Substitutions in an antibody Fv against a Salinicoccus Ig-like protein

The target is a bacterial Ig-like domain-containing protein from Salinicoccus, possibly a single domain of it: MMLISGCGGQKDTVILSEPVPYQSLPAHAEGIFMALEEDIFYGTPEKMHVTLLNDSREVYHYGAYYQLEYKKDGMWHIVPYRENIFAKYPDFKNTGKLLEPNEGIEQNYLPEDLDLKLAPGNYRLVKTFIHSSDDYTVSVAVPFTIR

The starting Fv, with VH and VL each numbered sequentially: VH: DVQLQESGPSLVKPSQTLSLTCSVTGDSNGNRSLSWIRKFPGNRLEYMGFVDREGKPYYNPSLKSRISITRDTSKNQYYLDLNSVTTEDTATYYCANRYLSYWGQGTLVTVSA VL: DIVLTQSPATLSVTPGNSVSLSCRASQSVGKRLHWYQQKSHESPRLLIKYRSNLNSGIPSRFSGSGSGTDFTLSINSVETEDFGMYFCQQSKTDNWTFGGGTKLEIK

Predicted complex (target, then binder):
Amino acid sequence: MMLISGCGGQKDTVILSEPVPYQSLPAHAEGIFMALEEDIFYGTPEKMHVTLLNDSREVYHYGAYYQLEYKKDGMWHIVPYRENIFAKYPDFKNTGKLLEPNEGIEQNYLPEDLDLKLAPGNYRLVKTFIHSSDDYTVSVAVPFTIR
Amino acid sequence: DVQLQESGPSLVKPSQTLSLTCSVTGDSNGNRSLSWIRKFPGNRLEYMGFVDREGKPYYNPSLKSRISITRDTSKNQYYLDLNSVTTEDTATYYCANRYLSYWGQGTLVTVSA
Amino acid sequence: DIVLTQSPATLSVTPGNSVSLSCRASQSVGKRLHWYQQKSHESPRLLIKYRSNLNSGIPSRFSGSGSGTDFTLSINSVETEDFGMYFCQQSKTDNWTFGGGTKLEIK
Repeated sequence: MMLISGCGGQKDTVILSEPVPYQSLPAHAEGIFMALEEDIFYGTPEKMHVTLLNDSREVYHYGAYYQLEYKKDGMWHIVPYRENIFAKYPDFKNTGKLLEPNEGIEQNYLPEDLDLKLAPGNYRLVKTFIHSSDDYTVSVAVPFTIR
Repeated sequence: DVQLQESGPSLVKPSQTLSLTCSVTGDSNGNRSLSWIRKFPGNRLEYMGFVDREGKPYYNPSLKSRISITRDTSKNQYYLDLNSVTTEDTATYYCANRYLSYWGQGTLVTVSA
Repeated sequence: DIVLTQSPATLSVTPGNSVSLSCRASQSVGKRLHWYQQKSHESPRLLIKYRSNLNSGIPSRFSGSGSGTDFTLSINSVETEDFGMYFCQQSKTDNWTFGGGTKLEIK
């Protein structure tokens, strides 16, 4: 787990120093689709309402875990969670639930419960699904702005 | 491959109950949310309601006194019952997944004396 | 209930030209506006979900735009296979509703 970058300041979002390896992630991949209800937030979002759809013939694992990424100098970087978050929320992981073919689910994400402080800027919400055979993963992303 | 197929009578007399079955094949889980939709002559679509994964139904208020949507998870079948039909209930009836991204073929039901 | 009003009711177009179909909601539906195509003797086919997201397998000449109460389905360079009925549908409230449809026909 990449926990912290050199970004540091109270006015800036804390990010990992290395850009993520996949700079282009669409909202739809392998039949998995994610929609985020709001495109613009004012300050750290109180609630991010998400719809997840599986329009494939495959079964995928998913869970409560989501990843936020911040755009710095044209590149996406992970916004890390503090280590205590995973102890406080043991179900905050990419497994535990199944998304069946032609089904959908709604989730609400609450960044403040994860002790996140997010500065104004461009972000994307990333969600990762694990194929039921455990052979591959699918990640989708939806951009949003904090003003 | 998940397949949805509607079945039931093509002709129903007024005042009778219209009963349709949606059979789901190619699916390992009988605990789906499933919707019923109908299309009237003249191309008007009406969302009739759905049954959720727990078996709890939700109905279009215009139909609430006459409609029942149920399921049998052991057979992977979903049922639509519409009571006290009139000629105005003549329509093509579809089942679909909860989010309407996958539809059955539809079945025409004519209500006529 | 949220009423969706589609206009025009019928749109005649020569293949190769582009068209736009309108859907207006009686109150805001946010992004929860979806578009369907239905050709004769076929089931409805989801084209666009959540305002602007192309469903898998749908040609890129289809696109969606708009927000809140005013939504547009655009078809760039209409092909003969595109003729048929087009419906918008909202999923903002529990009682989902459809628009009255636009018939796209050859001019």

All structures and binding outcomes here come from computation, and none is measured.

1. Is the variant with VH N29S/S101G and VL K31R predicted to bind more strongly than the starting design? Result: No, it appears to bind far more weakly. In the starting design, VH Asn29 and Ser101 hydrogen-bond to target Glu100 and Asp55, respectively, while VL Lys31 bonds to the backbone of target Leu36 and forms a salt bridge with Asp39. Arginine keeps the charge, but serine shortens one side chain and glycine removes the other. The variant cannot be placed reliably, and no single substitution can be blamed.

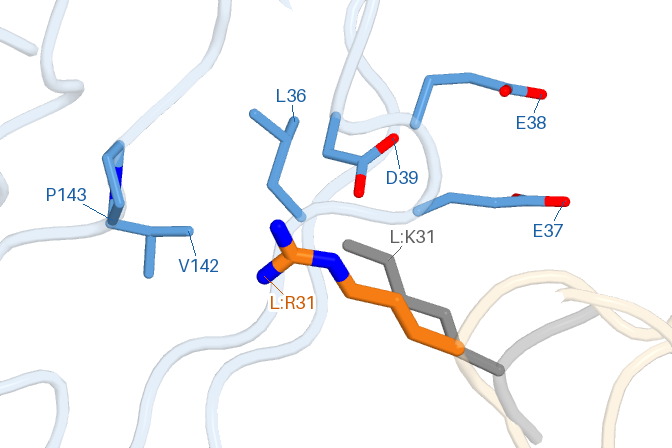
VL K31R near target Leu36, Glu37, Glu38 and Asp39, with the old side chain gray, the new one orange and target residues blue. Throughout, dashed lines are the polar contacts of just the one model drawn; the text goes by what most predictions agree on, which may be fewer bonds.

2. Does VH S101N with VL K49Y/L54Q tend to improve or spoil predicted binding? Result: It tends to spoil it badly, so the starting design stays. VL Lys49, a framework residue, lies against target Phe33 and Leu53 and pairs its charge with Asp55, the partner of VH Ser101. VL Leu54 has no stable contact. Altering both partners of target Asp55 may be the trouble, but the variant has no dependable pose to show it.

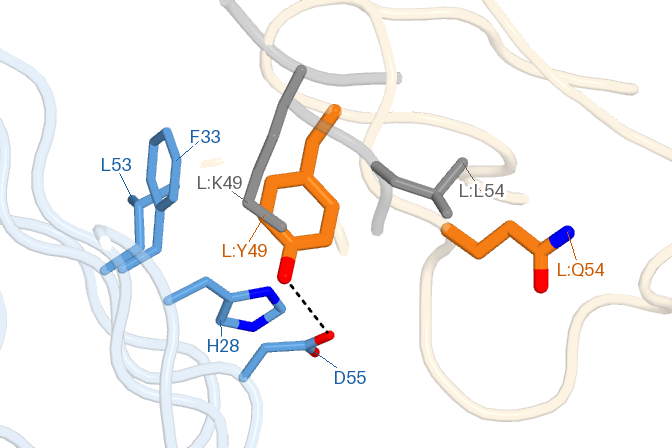
VL K49Y/L54Q with target Phe33, Leu53 and Asp55.

3. Is the Fv predicted to be a worse binder after VH R53S and VL K31L/N95S? Result: No, it is predicted to bind better and becomes the best design so far. VL Leu31, in CDR-L1, gives up lysine's salt bridge but rests along target Glu37, Glu38 and Asp39, with a main-chain hydrogen bond to Glu37. VL Lys92 gains a salt bridge with target Glu38, while VH Arg32 loses one with Glu103. VH position 53 only grazes the target before and after, and VL position 95 has no stable contact. A closer fit to the acidic loop may outweigh the lost charge pairs, though the three substitutions share the credit.

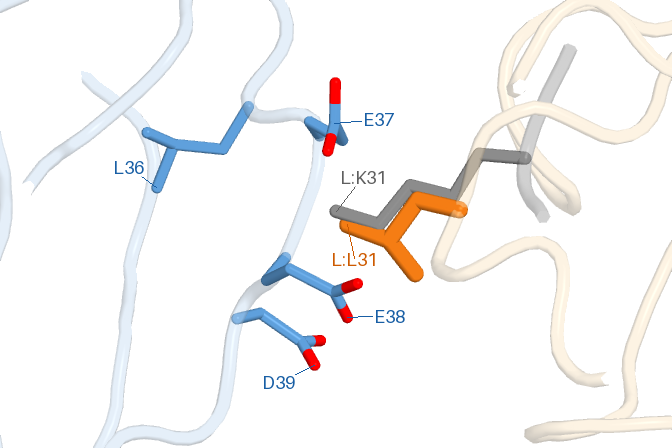
VL K31L beside target Leu36 through Asp39.

4. What is the effect of VH Y99L on predicted affinity? Result: It decreases sharply, and the step 3 design is kept. In CDR-H3, Tyr99 lies across target Thr51, Leu53, Gly104 and Glu106 and hydrogen-bonds to Glu106. Leucine has neither the flat ring nor the hydroxyl, and no credible complex emerges. Hydrophobicity alone seems insufficient on this partly polar patch of strands.

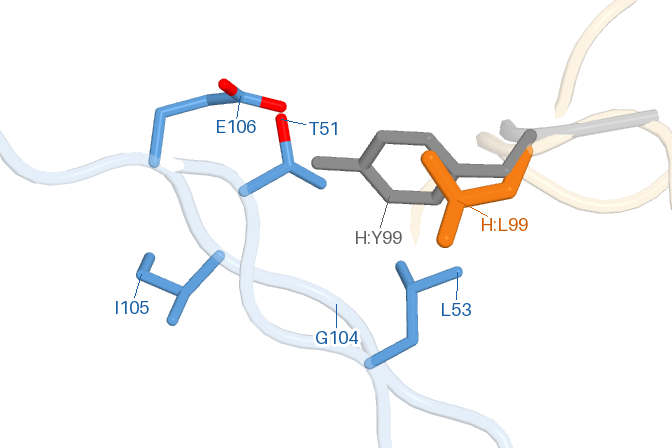
VH Y99L laid onto the earlier pose, near target Thr51, Leu53, Gly104 and Glu106.

5. Any predicted binding penalty from VL S52D? Result: None; it is a bonus, and Asp52 is carried forward. Neither serine nor aspartate makes a lasting target contact at this CDR-L2 position, and the only change elsewhere is that VL Arg32 loses its salt bridge with target Glu37. The contacts do not explain the gain.

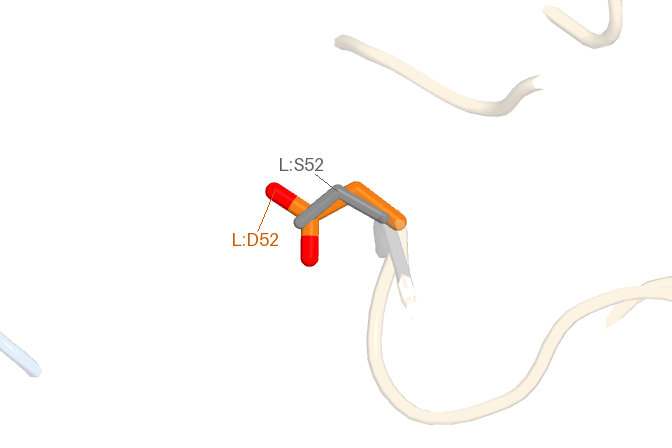
VL S52D, with no target residue close enough to be drawn.

6. Should VL L31Q/Y50F/S56I be considered a gain-of-binding variant? Result: No, it is predicted to lose a great deal of binding and is dropped. VL Gln31 hydrogen-bonds to target Asp39 but lacks leucine's packing along the loop and the main-chain bond to Glu37. VL Phe50 still covers target Phe33, Ala35 and Thr51, without tyrosine's hydrogen bond to Thr51. VL position 56 still just brushes target Asp55. Elsewhere, VL Lys49 gains a salt bridge with target Asp55, but VL Arg51 and Lys92 lose theirs with Asp39 and Glu38. A looser hold on the acidic loop is a plausible cause.

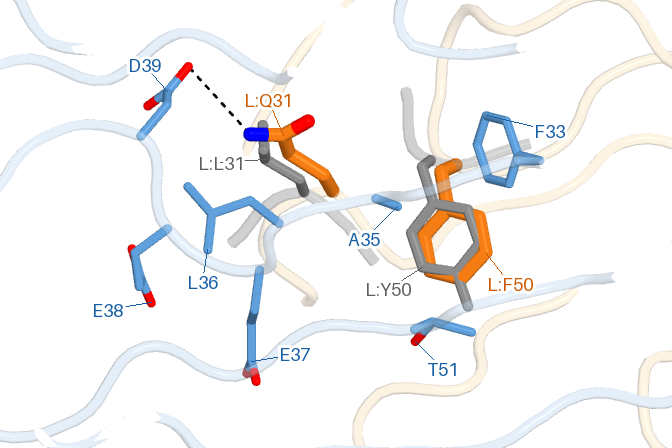
VL L31Q/Y50F with target Phe33, Ala35, Glu37, Asp39 and Thr51.

7. Is the VL Y50E variant predicted to bind more strongly? Result: No, it appears far weaker than the best design so far and has no trustworthy pose. The ring of VL Tyr50 suits the largely nonpolar surface of target Phe33, Ala35 and Thr51. Glutamate probably fails by removing that cover and bringing a negative charge to an already acidic face.

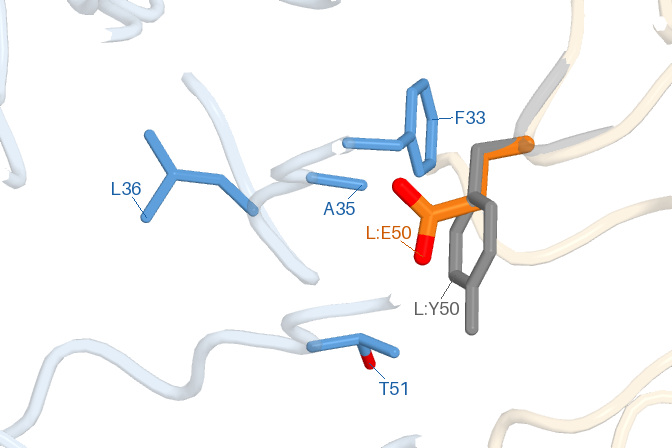
VL Y50E laid onto the earlier pose, near target Phe33, Ala35 and Thr51.

8. Does VL G30P tend to improve or spoil predicted binding? Result: It tends to spoil it, so glycine stays. Both residues only skim target Glu37 and Glu38, so contacts offer no explanation. Proline restricts the backbone and may strain CDR-L1 next to Leu31.

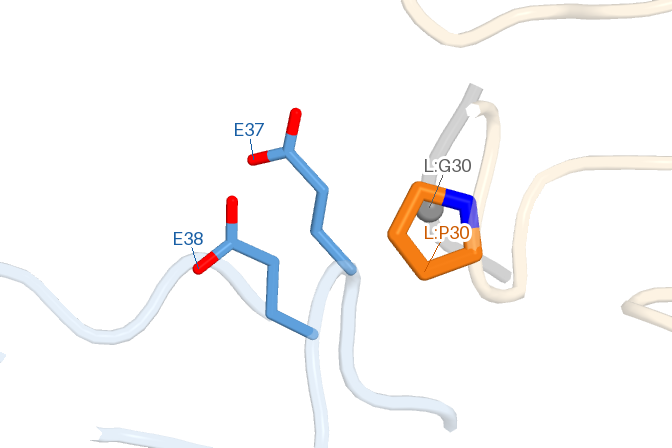
VL G30P beside target Glu37 and Glu38.

9. Is the Fv predicted to be a worse binder after VH S33Q? Result: No, it is predicted to bind better, and this is now the best design so far. In CDR-H1, Ser33 scarcely reaches target Glu103, whereas Gln33 hydrogen-bonds to the backbone of target Gly104. The longer side chain apparently spans the gap to a strand backbone left accessible by glycine.

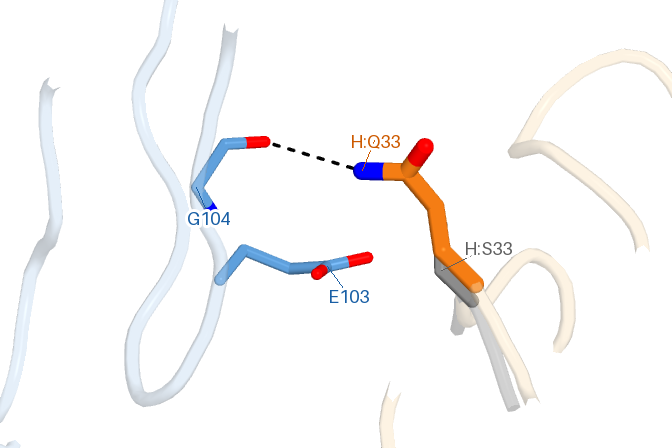
VH S33Q with target Glu103 and Gly104.

10. What is the effect of VL R32E on predicted affinity? Result: It falls steeply, and arginine is retained. VL Arg32 leans on target Glu37, hydrogen-bonds to His49 and forms a salt bridge with Glu106. Glutamate loses these contacts and puts a like charge near target Glu37. The pose shifts, and VH Arg32 and VL Leu31 lose their packing against target Asn102 and Leu36, respectively. This acidic site evidently favors a positive partner.

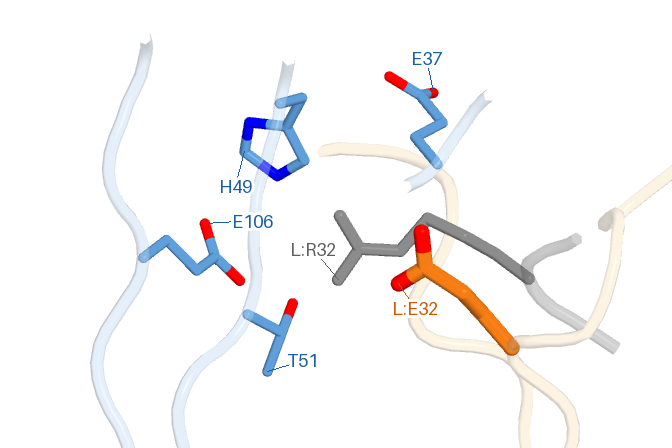
VL R32E among target Glu37, His49, Thr51 and Glu106.

11. Any predicted binding penalty from VH R98G/Y102W with VL G30T? Result: Yes, a penalty, and none is kept. VH position 98 loses a marginal contact with target Glu106, VH Trp102 meets target Asn102 as tyrosine did, and VL Thr30 now presses against target Glu37 and Glu38. VL Arg32 regains its salt bridge with target Glu37, but VL Lys92 loses its own with Glu38, and VH Arg32 loses its bond to the target Asn102 backbone. The new contacts seem not to repay the losses, though the cause cannot be isolated.

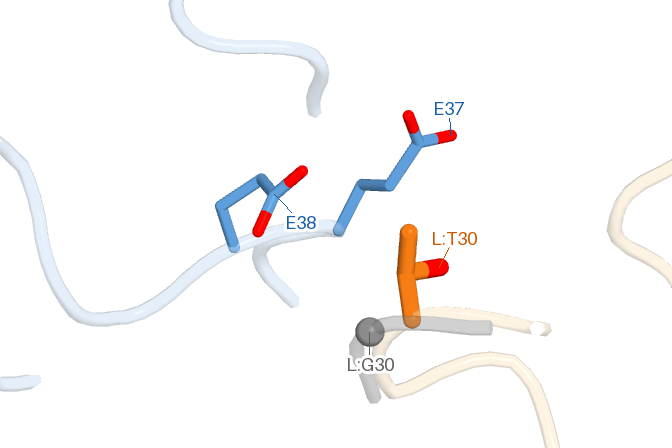
VL G30T beside target Glu37 and Glu38.

12. Should VL G30E/Y50F/K92T be considered a gain-of-binding variant? Result: No, predicted binding drops heavily, with no reliable pose, and the step 9 design stands. VL Lys92, in CDR-L3, lies against target Glu37 and pairs with Glu38. Removing its charge while adding VL Glu30 near the same acidic residues probably favors repulsion. VL Phe50 also lacks the hydroxyl that bonds to target Thr51.

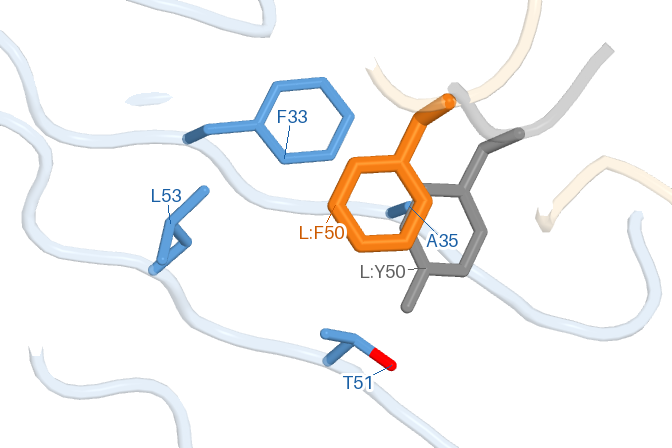
VL Y50F with target Phe33, Ala35, Thr51 and Leu53.

13. Is the variant with VH N31Q and VL L31K/Y50R predicted to bind more strongly? Result: No, it appears much weaker, cannot be placed with confidence and is set aside. VH Asn31 has no stable contact to lose. VL Lys31 restores the starting residue in place of the leucine lining the target's acidic loop, and VL Arg50 puts a charge where a ring covers target Phe33 and Ala35. Positive charge seems no replacement for fit, even on an acidic target.

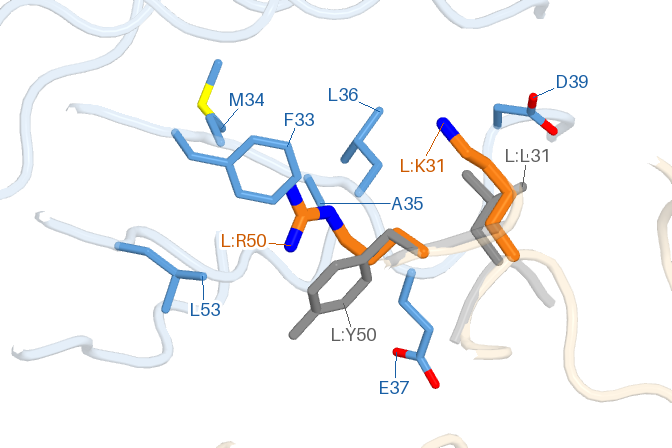
VL L31K/Y50R laid onto the earlier pose, near target Phe33, Ala35, Glu37 and Asp39.

14. Does VL S56R tend to improve or spoil predicted binding? Result: It seems to do neither, so serine stays. VL Ser56 hardly meets target Asp55, while arginine reaches its backbone with a hydrogen bond. VL Arg32 also gains a bond to target Thr51. A bond at the rim may be worth little when a flexible side chain must be held still to make it.

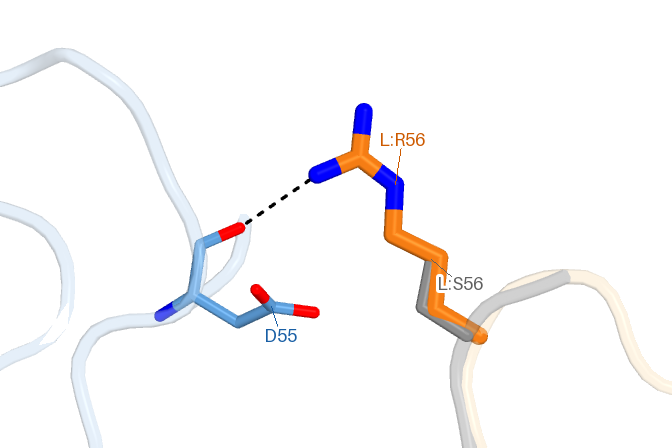
VL S56R beside target Asp55.

15. Is the Fv predicted to be a worse binder after VH N29S/Q33Y/Y99F? Result: Yes, far worse, with no convincing pose, so the variant is discarded. VH Asn29 by now only grazes target Glu100. VH Tyr33 replaces the glutamine bonded to target Gly104, and VH Phe99 keeps the ring but lacks the hydroxyl for target Glu106. Either change could matter, and this step cannot separate them.

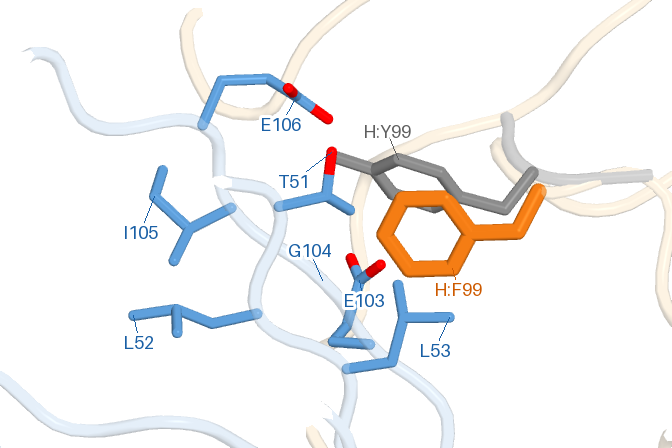
VH Y99F laid onto the earlier pose, near target Thr51, Leu53, Gly104 and Glu106.

16. What is the effect of VH N29K/Y102S with VL Y50L on predicted affinity? Result: It decreases greatly, and the substitutions are not kept. VH Lys29 could in principle pair with target Glu100, but no reliable pose supports that. VH Ser102 removes the ring against target Asn102, and VL Leu50 removes the ring and hydroxyl at target Phe33, Ala35 and Thr51. Losing both aromatic surfaces is a likely cause.

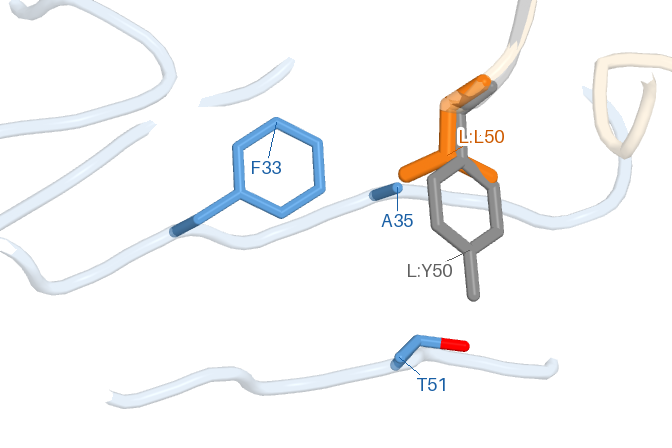
VL Y50L laid onto the earlier pose, near target Phe33, Ala35 and Thr51.

The overall best is the step 9 design, which carries VH S33Q/R53S and VL K31L/S52D/N95S. It has a confidently modelled interface and is predicted to bind far better than the start.

Its sequence: VH: DVQLQESGPSLVKPSQTLSLTCSVTGDSNGNRQLSWIRKFPGNRLEYMGFVDSEGKPYYNPSLKSRISITRDTSKNQYYLDLNSVTTEDTATYYCANRYLSYWGQGTLVTVSA VL: DIVLTQSPATLSVTPGNSVSLSCRASQSVGLRLHWYQQKSHESPRLLIKYRDNLNSGIPSRFSGSGSGTDFTLSINSVETEDFGMYFCQQSKTDSWTFGGGTKLEIK

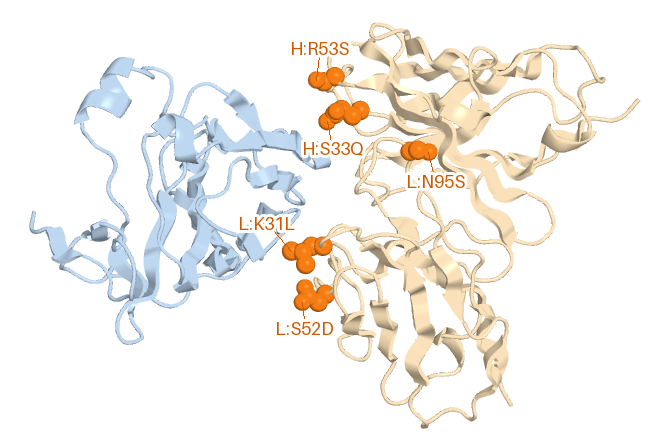
The final complex, with the target pale blue, the binder pale orange and side chains that differ from the start as orange spheres.

What does this target want from a binder? The predictions favor tyrosines on its strands: VL Tyr50 over target Phe33, Ala35 and Thr51, and VH Tyr99 over target Thr51, Leu53 and Gly104, bonded to Glu106. Every variant replacing either fares far worse, although phenylalanine appears only alongside other substitutions. VL Lys49 and Asn53 add packing at target Phe33, and VH Tyr102 at target Asn102.

They also favor well-placed positive charges, with VL Arg32 paired to target Glu106 and VL Lys92 to target Glu38. The target's backbone offers further holds, through VH Gln33 at Gly104, VH Arg32 at Pro101 and Asn102, and the main chain of VL Leu31 at Glu37. Leucine's fit along that loop seems useful, though it is never tested alone, and VL Asp52 helps for no visible reason.

The predictions argue against glutamate at VL positions 32 and 50, proline at VL position 30 and leucine at VH position 99. They also show that an extra hydrogen bond at the rim need not strengthen predicted binding.